Side-chain replacements in a minibinder against bacterial gluconokinase

The starting design is an 84-residue minibinder whose three helices all rest against the target, a bacterial gluconokinase, with the third making most of the contacts. The structures are model-generated, and every effect on binding is predicted from them rather than measured.

Target sequence: MVVIIMGVSGAGKTTVGRTLAAELGWRFIDADDLHPRSNVMKMAAGAPLTDEDRAPWLRKLRDEVARALAQGEDVVMAFSGLKQAYRTLLEELDPAHVRWVFLHAPHEVLARRMSQRQGHFMPASLLESQMAAMELPSRALSVDVTPPPADIVKHIRDELGV

Starting binder sequence: MSEKEKRALELAKEFIKDFEKFVEEAKEAGPAETLEKRLEAFKKGETSEDDKERLLMFAEWYFMRLNKLYDEAEELKELLKELQ

Predicted starting complex, target first:
Amino acid sequence: MVVIIMGVSGAGKTTVGRTLAAELGWRFIDADDLHPRSNVMKMAAGAPLTDEDRAPWLRKLRDEVARALAQGEDVVMAFSGLKQAYRTLLEELDPAHVRWVFLHAPHEVLARRMSQRQGHFMPASLLESQMAAMELPSRALSVDVTPPPADIVKHIRDELGV
Amino acid sequence: MSEKEKRALELAKEFIKDFEKFVEEAKEAGPAETLEKRLEAFKKGETSEDDKERLLMFAEWYFMRLNKLYDEAEELKELLKELQ
């Protein structure tokens, strides 16, 4: 089974994903770690990524999911999954064994968490722009991340039956 | 004790590598003045759609690196408390 934790920056994808993977004894993959360096440098410079830029990154993600499914390996992946096309690319491999968890919270909660980590460097309105770009998932387990990570992970396990 | 000390040492090395990577990427990405100019325009409501997308892309990189550094620092801090 591959469980994919999605949400905007500051939603806690990595923290929830690592904790869930650790409790289950599953491998953890952060999709952001699979970007080629050229993509990372474009992002750091504020240069938009094109579809051509994203293609090798999405292939690496798909290859990781495909390998896990083929080997019967259980994995937790943190992945923003903002576009439905990206989600479809991964879940079409085995829709029954790719499970999506959407982490959400009120804007104020997310803004506070981001402010606590890096101060007021980034305006909260950039968070709003990212949230507006999110294509809302219809097939994901939707999870409010206001509670502590341990309670969030317990809820995810209960709902997924793991 | 030796396991916790080993983990703390490895984590400190990972943090230094990740911090140096963050700094190198920031230096290579260009002058902060361009970012500041875009942020000021954004605060004034003068940002084009292109500039919004550029700020979002920068924010994705920034939080991707910062969140990783933050998590490593928090774990290291907890390990060091346990070793005292």

The binder's first helix lies along the target helix carrying Arg37, Val40 and Met41, and its second covers the target's Phe121, Pro123 and Leu126. On the third helix, binder Met57 and Trp61 meet target Met43 and its neighbors, while binder Phe58, Tyr62 and Phe63 pack around target Gln118, Phe121 and Met122. Farther along, binder Lys68 and Asp71 form salt bridges with target Asp33 and Arg117, respectively. Each trial alters the current lead, the best design so far, which at first is this one.

Trial 1 makes the replacement R65F on the third helix, where binder Arg65 only grazes target Val40. With R65F installed, the design is predicted to be a far inferior binder, and no reliable bound arrangement emerges. One slight contact does not explain this, though a rigid, uncharged ring may fit poorly where flexible arginine sat.

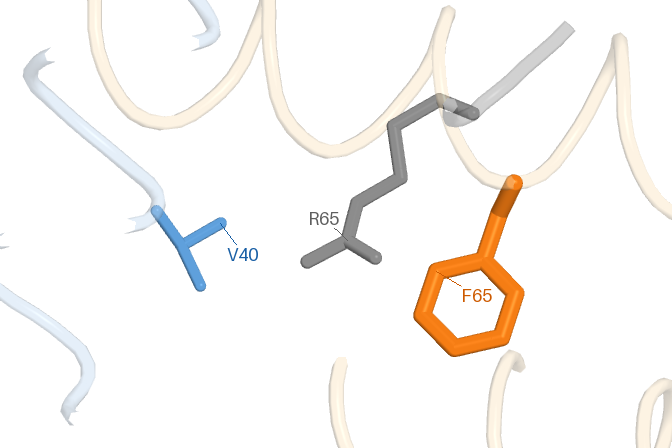
R65F beside target Val40, with the old side chain gray, the new one orange and target residues blue, as in all the close-ups. In every panel, a dashed line is a polar contact in that particular model; the discussion ignores those that don't recur across predictions.

Trial 2 is D71A, which removes the binder aspartate paired with target Arg117. Here predicted affinity is roughly preserved, and the lead stays unchanged. Ala71 brushes target Thr14 and Thr15, binder Glu75 gains a salt bridge to target Arg18, and binder Leu39 and Leu55 lose their packing on target Pro123 and Leu126. The new ion pair may offset the old one.

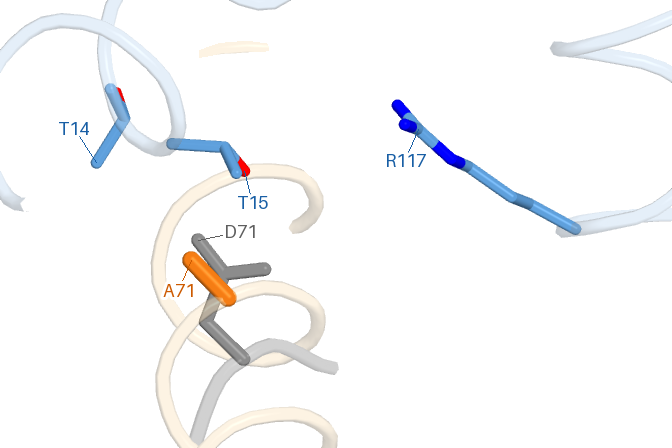
D71A with target Thr14, Thr15 and Arg117.

Trial 3 is E25S on the first helix, where binder Glu25 packs against target Val40 and Met41. In predicted binding, E25S is a large step backward, leaving the binder without a dependable placement. Glutamate's methylene groups can cover hydrophobic neighbors, and serine is probably too short to do so. It also favors helices less.

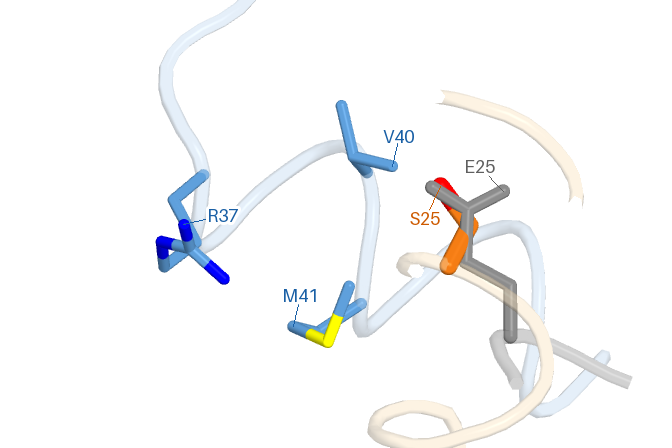
E25S with target Arg37, Val40 and Met41.

Trial 4 combines E14I and E25S on the first helix. Binder Glu14 has no persistent target contact, while Glu25 covers target Val40 and Met41. In silico, this variant's affinity declines relative to the lead, and its position on the target is uncertain. The drop is milder than with E25S alone, so Ile14 may compensate a little, though no contact shows how.

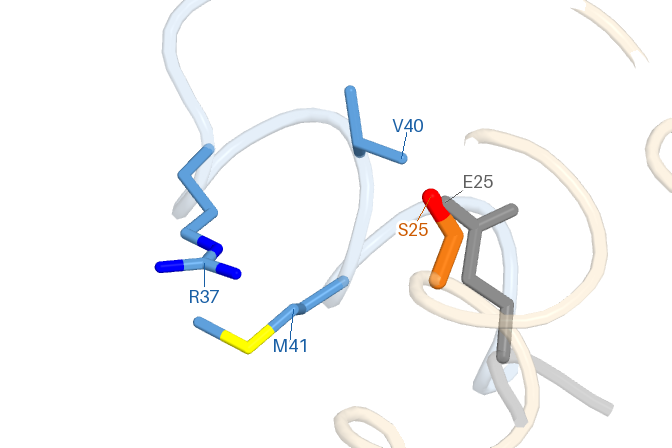
The E25S site of the pair, with target Arg37, Val40 and Met41.

Trial 5 pairs F58A with Y70H on the third helix. Binder Phe58 lies against target Phe121 and Met122, and binder Tyr70 against target Arg117. Against the current lead, the pair is predicted to bind more weakly, with no convincing complex. Both replacements shrink a packed aromatic side chain, so either could be responsible.

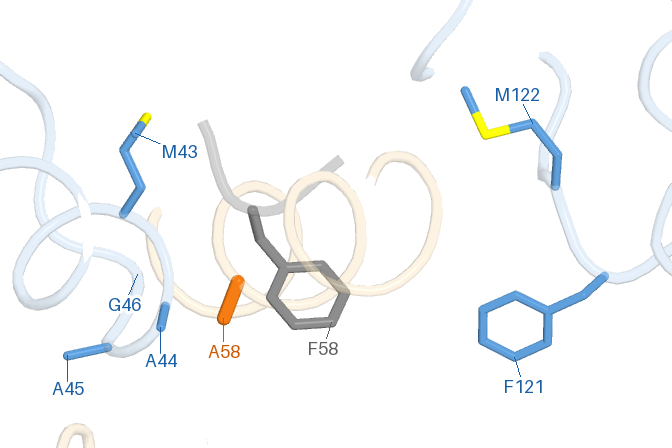
F58A with target Met43, Ala44, Ala45, Gly46, Phe121 and Met122.

Trial 6 is K21R, at a first-helix position where the binder's lysine makes no lasting target contact. Predicted binding goes up sharply, and this variant becomes the lead. Arg21 lightly touches target Asp33. On the binder's third helix, Tyr62 gains packing on target Met122 and Leu66 on target Arg117, while Leu55 leaves target Leu126 and Phe63 leaves target Ser9. Arginine's broad guanidinium group suits a nearby carboxylate, but so light a touch hardly explains the whole gain, and the resettled packing may contribute.

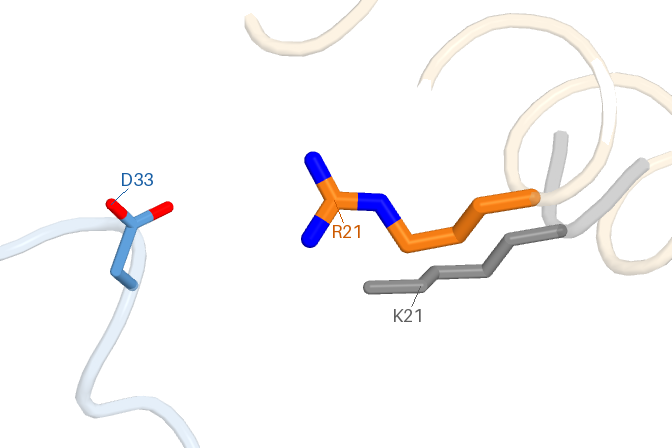
K21R with target Asp33.

Trial 7 adds E25S and E75M to the Arg21 lead. Binder Glu25 still rests on target Val40 and Met41, and Glu75, on the third helix, has no regular partner on the target. With both installed, the model predicts a much poorer binder and cannot place it with confidence. Lost packing at position 25 could suffice, but the pair does not separate the two effects.

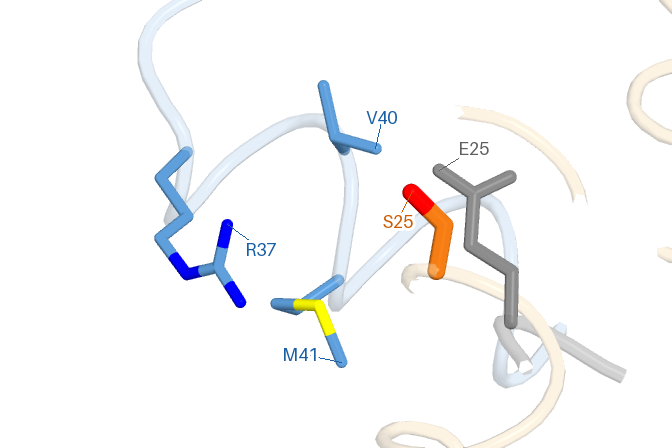
The E25S site of this variant, with target Arg37, Val40 and Met41.

Trial 8 changes neighbors on the third helix, F63T and M64L. Binder Phe63 packs against target Met114, Gln118 and Met122, and binder Met64 against target Asp32. Where these replacements are made, computed affinity falls steeply and no trustworthy complex forms. Threonine likely cannot fill the ring's space among the methionines, although branched leucine may also fit worse than pliable methionine.

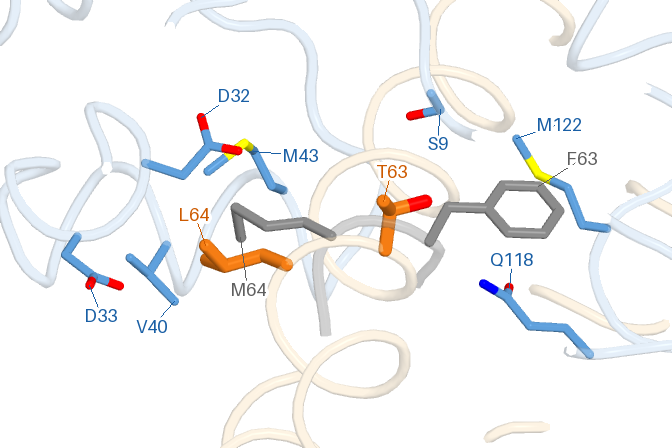
F63T and M64L with target Ser9, Asp32, Asp33, Val40, Met43, Gln118 and Met122.

Trial 9 tests E75M alone, replacing a binder glutamate that has no consistent hold on the target. In terms of predicted binding, it is a major setback, and the bound position is unresolved. The contacts offer no explanation. In this lead, methionine may simply have no surface to settle against.

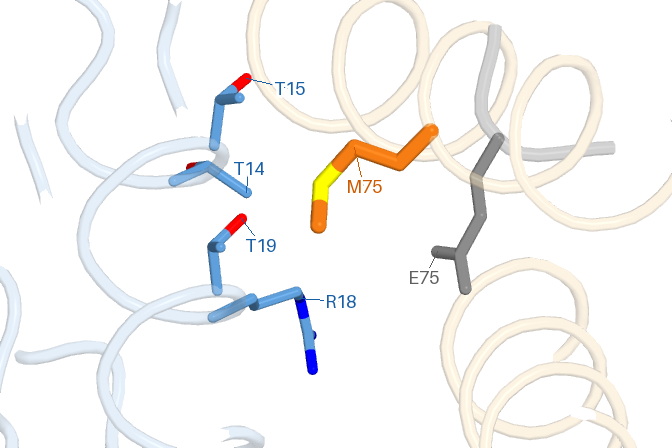
E75M with target Thr14, Thr15, Arg18 and Thr19.

Trial 10 makes E53A and L56I early in the third helix, where binder Glu53 packs on target Pro48 and binder Leu56 on target Ser129. In silico, affinity drops far below the lead's, without a credible placement. Alanine offers the proline less surface, and isoleucine's branch near the backbone suits a helix less well than leucine, so both are suspects.

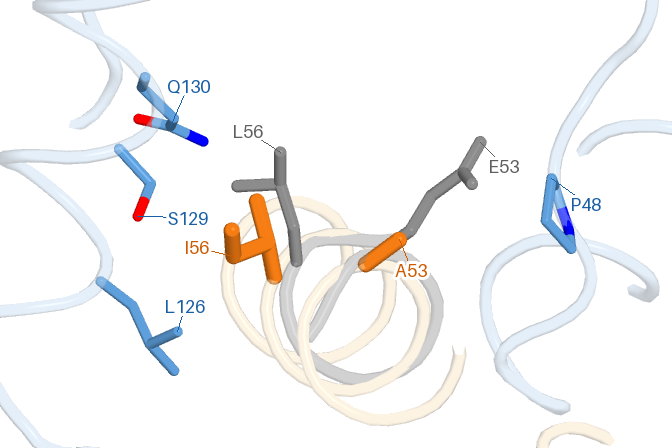
L56I and E53A, laid onto the earlier design's pose, with target Pro48, Leu126, Ser129 and Gln130.

Trial 11 introduces K43F on the second helix and E53Y on the third. Binder Lys43 leans on target Pro123, and binder Glu53 on target Pro48. Compared with the lead, predicted binding is far weaker, and the complex is ill defined. Aromatic rings often pack well on proline, but here either may be too bulky, or the lost charges may matter.

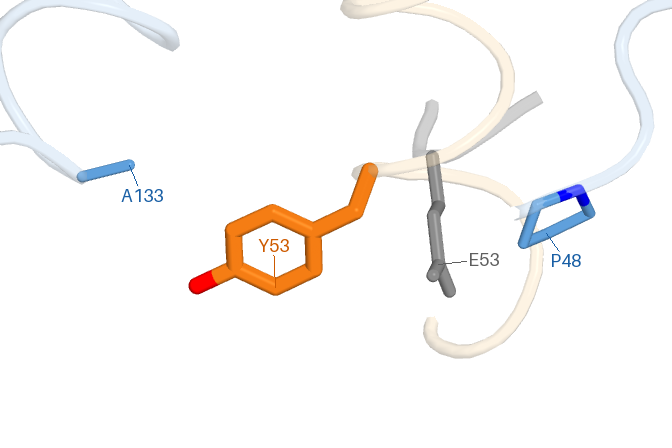
E53Y, superimposed on the earlier design's pose, with target Pro48 and Ala133.

Trial 12 reverses charges with E24K and E60K. Binder Glu24, on the first helix, skims target Arg37, and Glu60, on the third, skims target Met43. Modelled binding goes down heavily, with no reliable fit to the target. Lys24 might repel Arg37, and the binder as a whole becomes more positive, but neither replacement is tested alone.

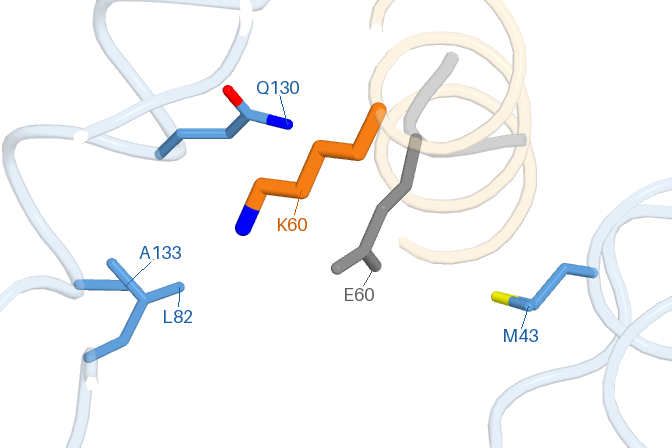
E60K, placed on the earlier design's pose, with target Met43, Leu82, Gln130 and Ala133.

Trial 13 applies E25S alone to the Arg21 lead, shortening the side chain that covers target Val40 and Met41. With it installed, the design is expected to be a far worse binder, again lacking a secure placement. Arg21 apparently cannot make up for what Glu25 supplies.

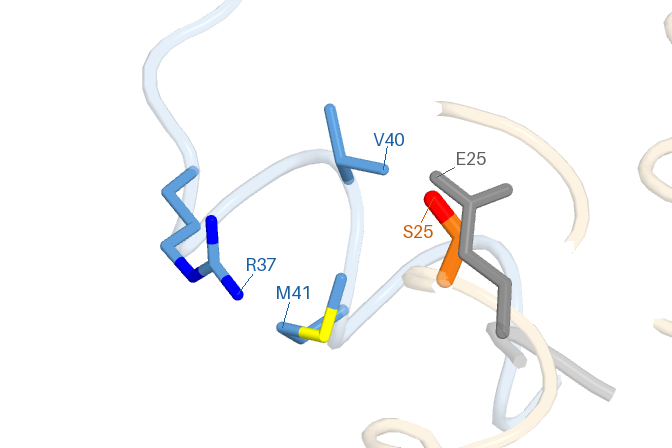
E25S in the Arg21 design, with target Arg37, Val40 and Met41.

Trial 14 combines E14I with L35N. Binder Glu14 still has no steady target partner, and Leu35, on the second helix, now only grazes target Phe121. Where both are made, predicted affinity climbs, and the pair is carried forward in a new lead. Ile14 lightly meets target Arg18, Asn35 brushes target Ala44 and Ala45, and binder Tyr70 gains a hydrogen bond to the backbone of target Arg117. Isoleucine may suit the aliphatic stem of Arg18, and giving up a loosely engaged leucine may cost little, but the credit cannot be divided.

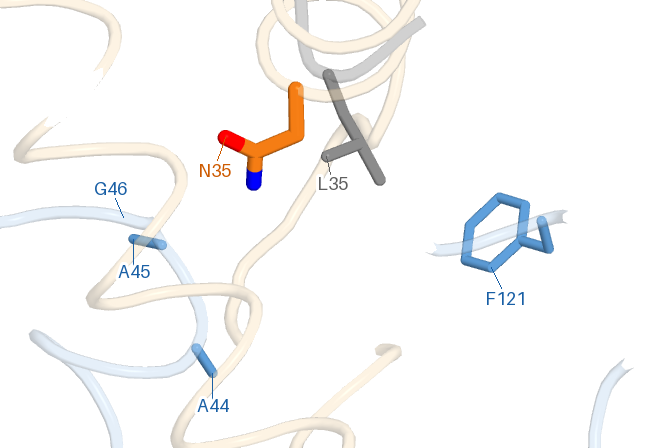
L35N with target Ala44, Ala45, Gly46 and Phe121.

Trial 15 makes E25S in this new lead, where binder Glu25 keeps its packing on target Val40 and Met41. For predicted binding, this is a long step backward, and the model finds no firm placement. The need for a longer side chain here seems to persist as the rest of the binder changes.

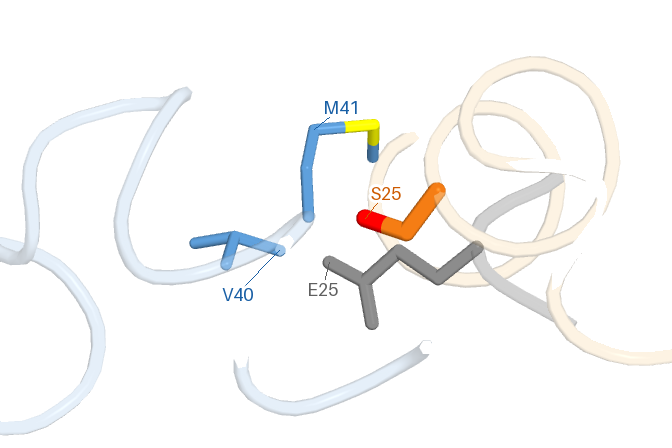
E25S with target Val40 and Met41.

Trial 16 returns to E75M, with binder Glu75 now just touching target Arg18. In silico, affinity improves over the current lead, and the replacement is kept. Met75 packs on target Thr15 and Arg18, and binder Ile14 settles onto Arg18 too, although binder Glu72 loses its salt bridge to that arginine. The leads in trials 9 and 16 differ only by E14I and L35N, so the opposite predictions depend on one or both. Plausibly, Ile14 and Met75 form a shared nonpolar patch around the arginine's stem that methionine cannot make alone.

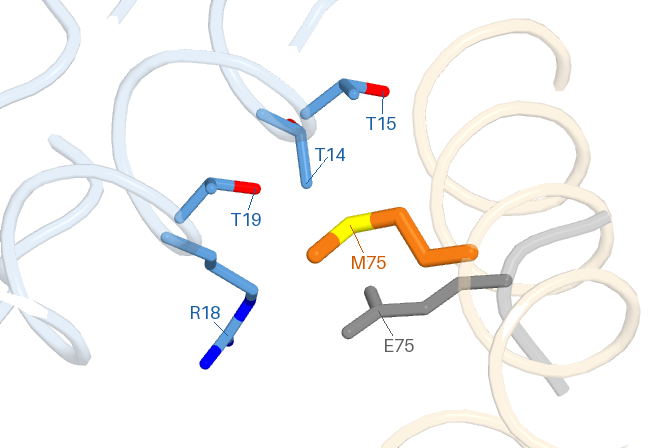
E75M with target Thr14, Thr15, Arg18 and Thr19.

Trial 17 makes F58I and M64F on the third helix, where binder Phe58 packs on target Met122 and binder Met64 on target Asp32. Against the lead, predicted binding is much weaker, and the bound arrangement is doubtful. Isoleucine may not reproduce the ring's packing, and phenylalanine may crowd the aspartate; their shares are unknown.

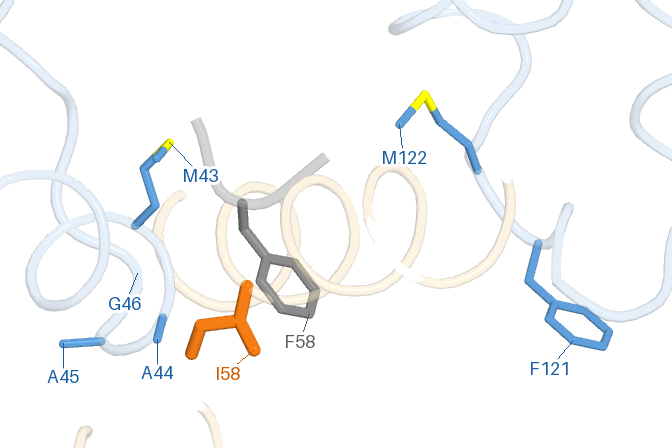
F58I with target Met43, Ala44, Ala45, Gly46, Phe121 and Met122.

The best design overall comes from trial 16 and carries E14I, K21R, L35N and E75M. It is predicted to bind far better than the start, with a confidently modelled interface in which binder Arg21 now forms a salt bridge to target Asp33.

Final binder sequence: MSEKEKRALELAKIFIKDFERFVEEAKEAGPAETNEKRLEAFKKGETSEDDKERLLMFAEWYFMRLNKLYDEAEMLKELLKELQ

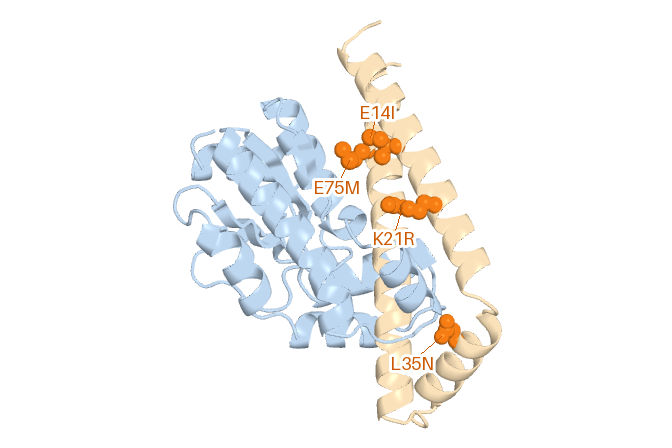
The whole final complex, with the target pale blue, the binder pale orange and the side chains that differ from the start as orange spheres.

Against this target, the predictions favor keeping the third helix's large hydrophobic side chains. Binder Met57 and Trp61 cover target Met43 and its neighbors, and binder Phe58, Tyr62 and Phe63 gather around target Met122. Positions 57, 61 and 62 are supported by modelled contacts alone, while the case for Phe58, Phe63 and Met64 also draws on paired replacements.

Around that core, the predictions favor a long side chain such as glutamate at binder position 25 to cover target Val40 and Met41, and arginine at 21, joining binder Lys68 at target Asp33. Binder Glu28 complements target Arg37, and binder Asn67, Tyr70 and Asp71 engage target Arg117, though Asp71 appears dispensable in the starting design. Near target Thr15 and Arg18, methionine at binder position 75 is favored only once Ile14 and Asn35 are present.

The predictions argue against serine at binder position 25 and phenylalanine at 65. Less specifically, they disfavor the tested pairs that shrink packed aromatics, reshape the side chains facing target Pro48 and Pro123, or turn Glu24 and Glu60 into lysines.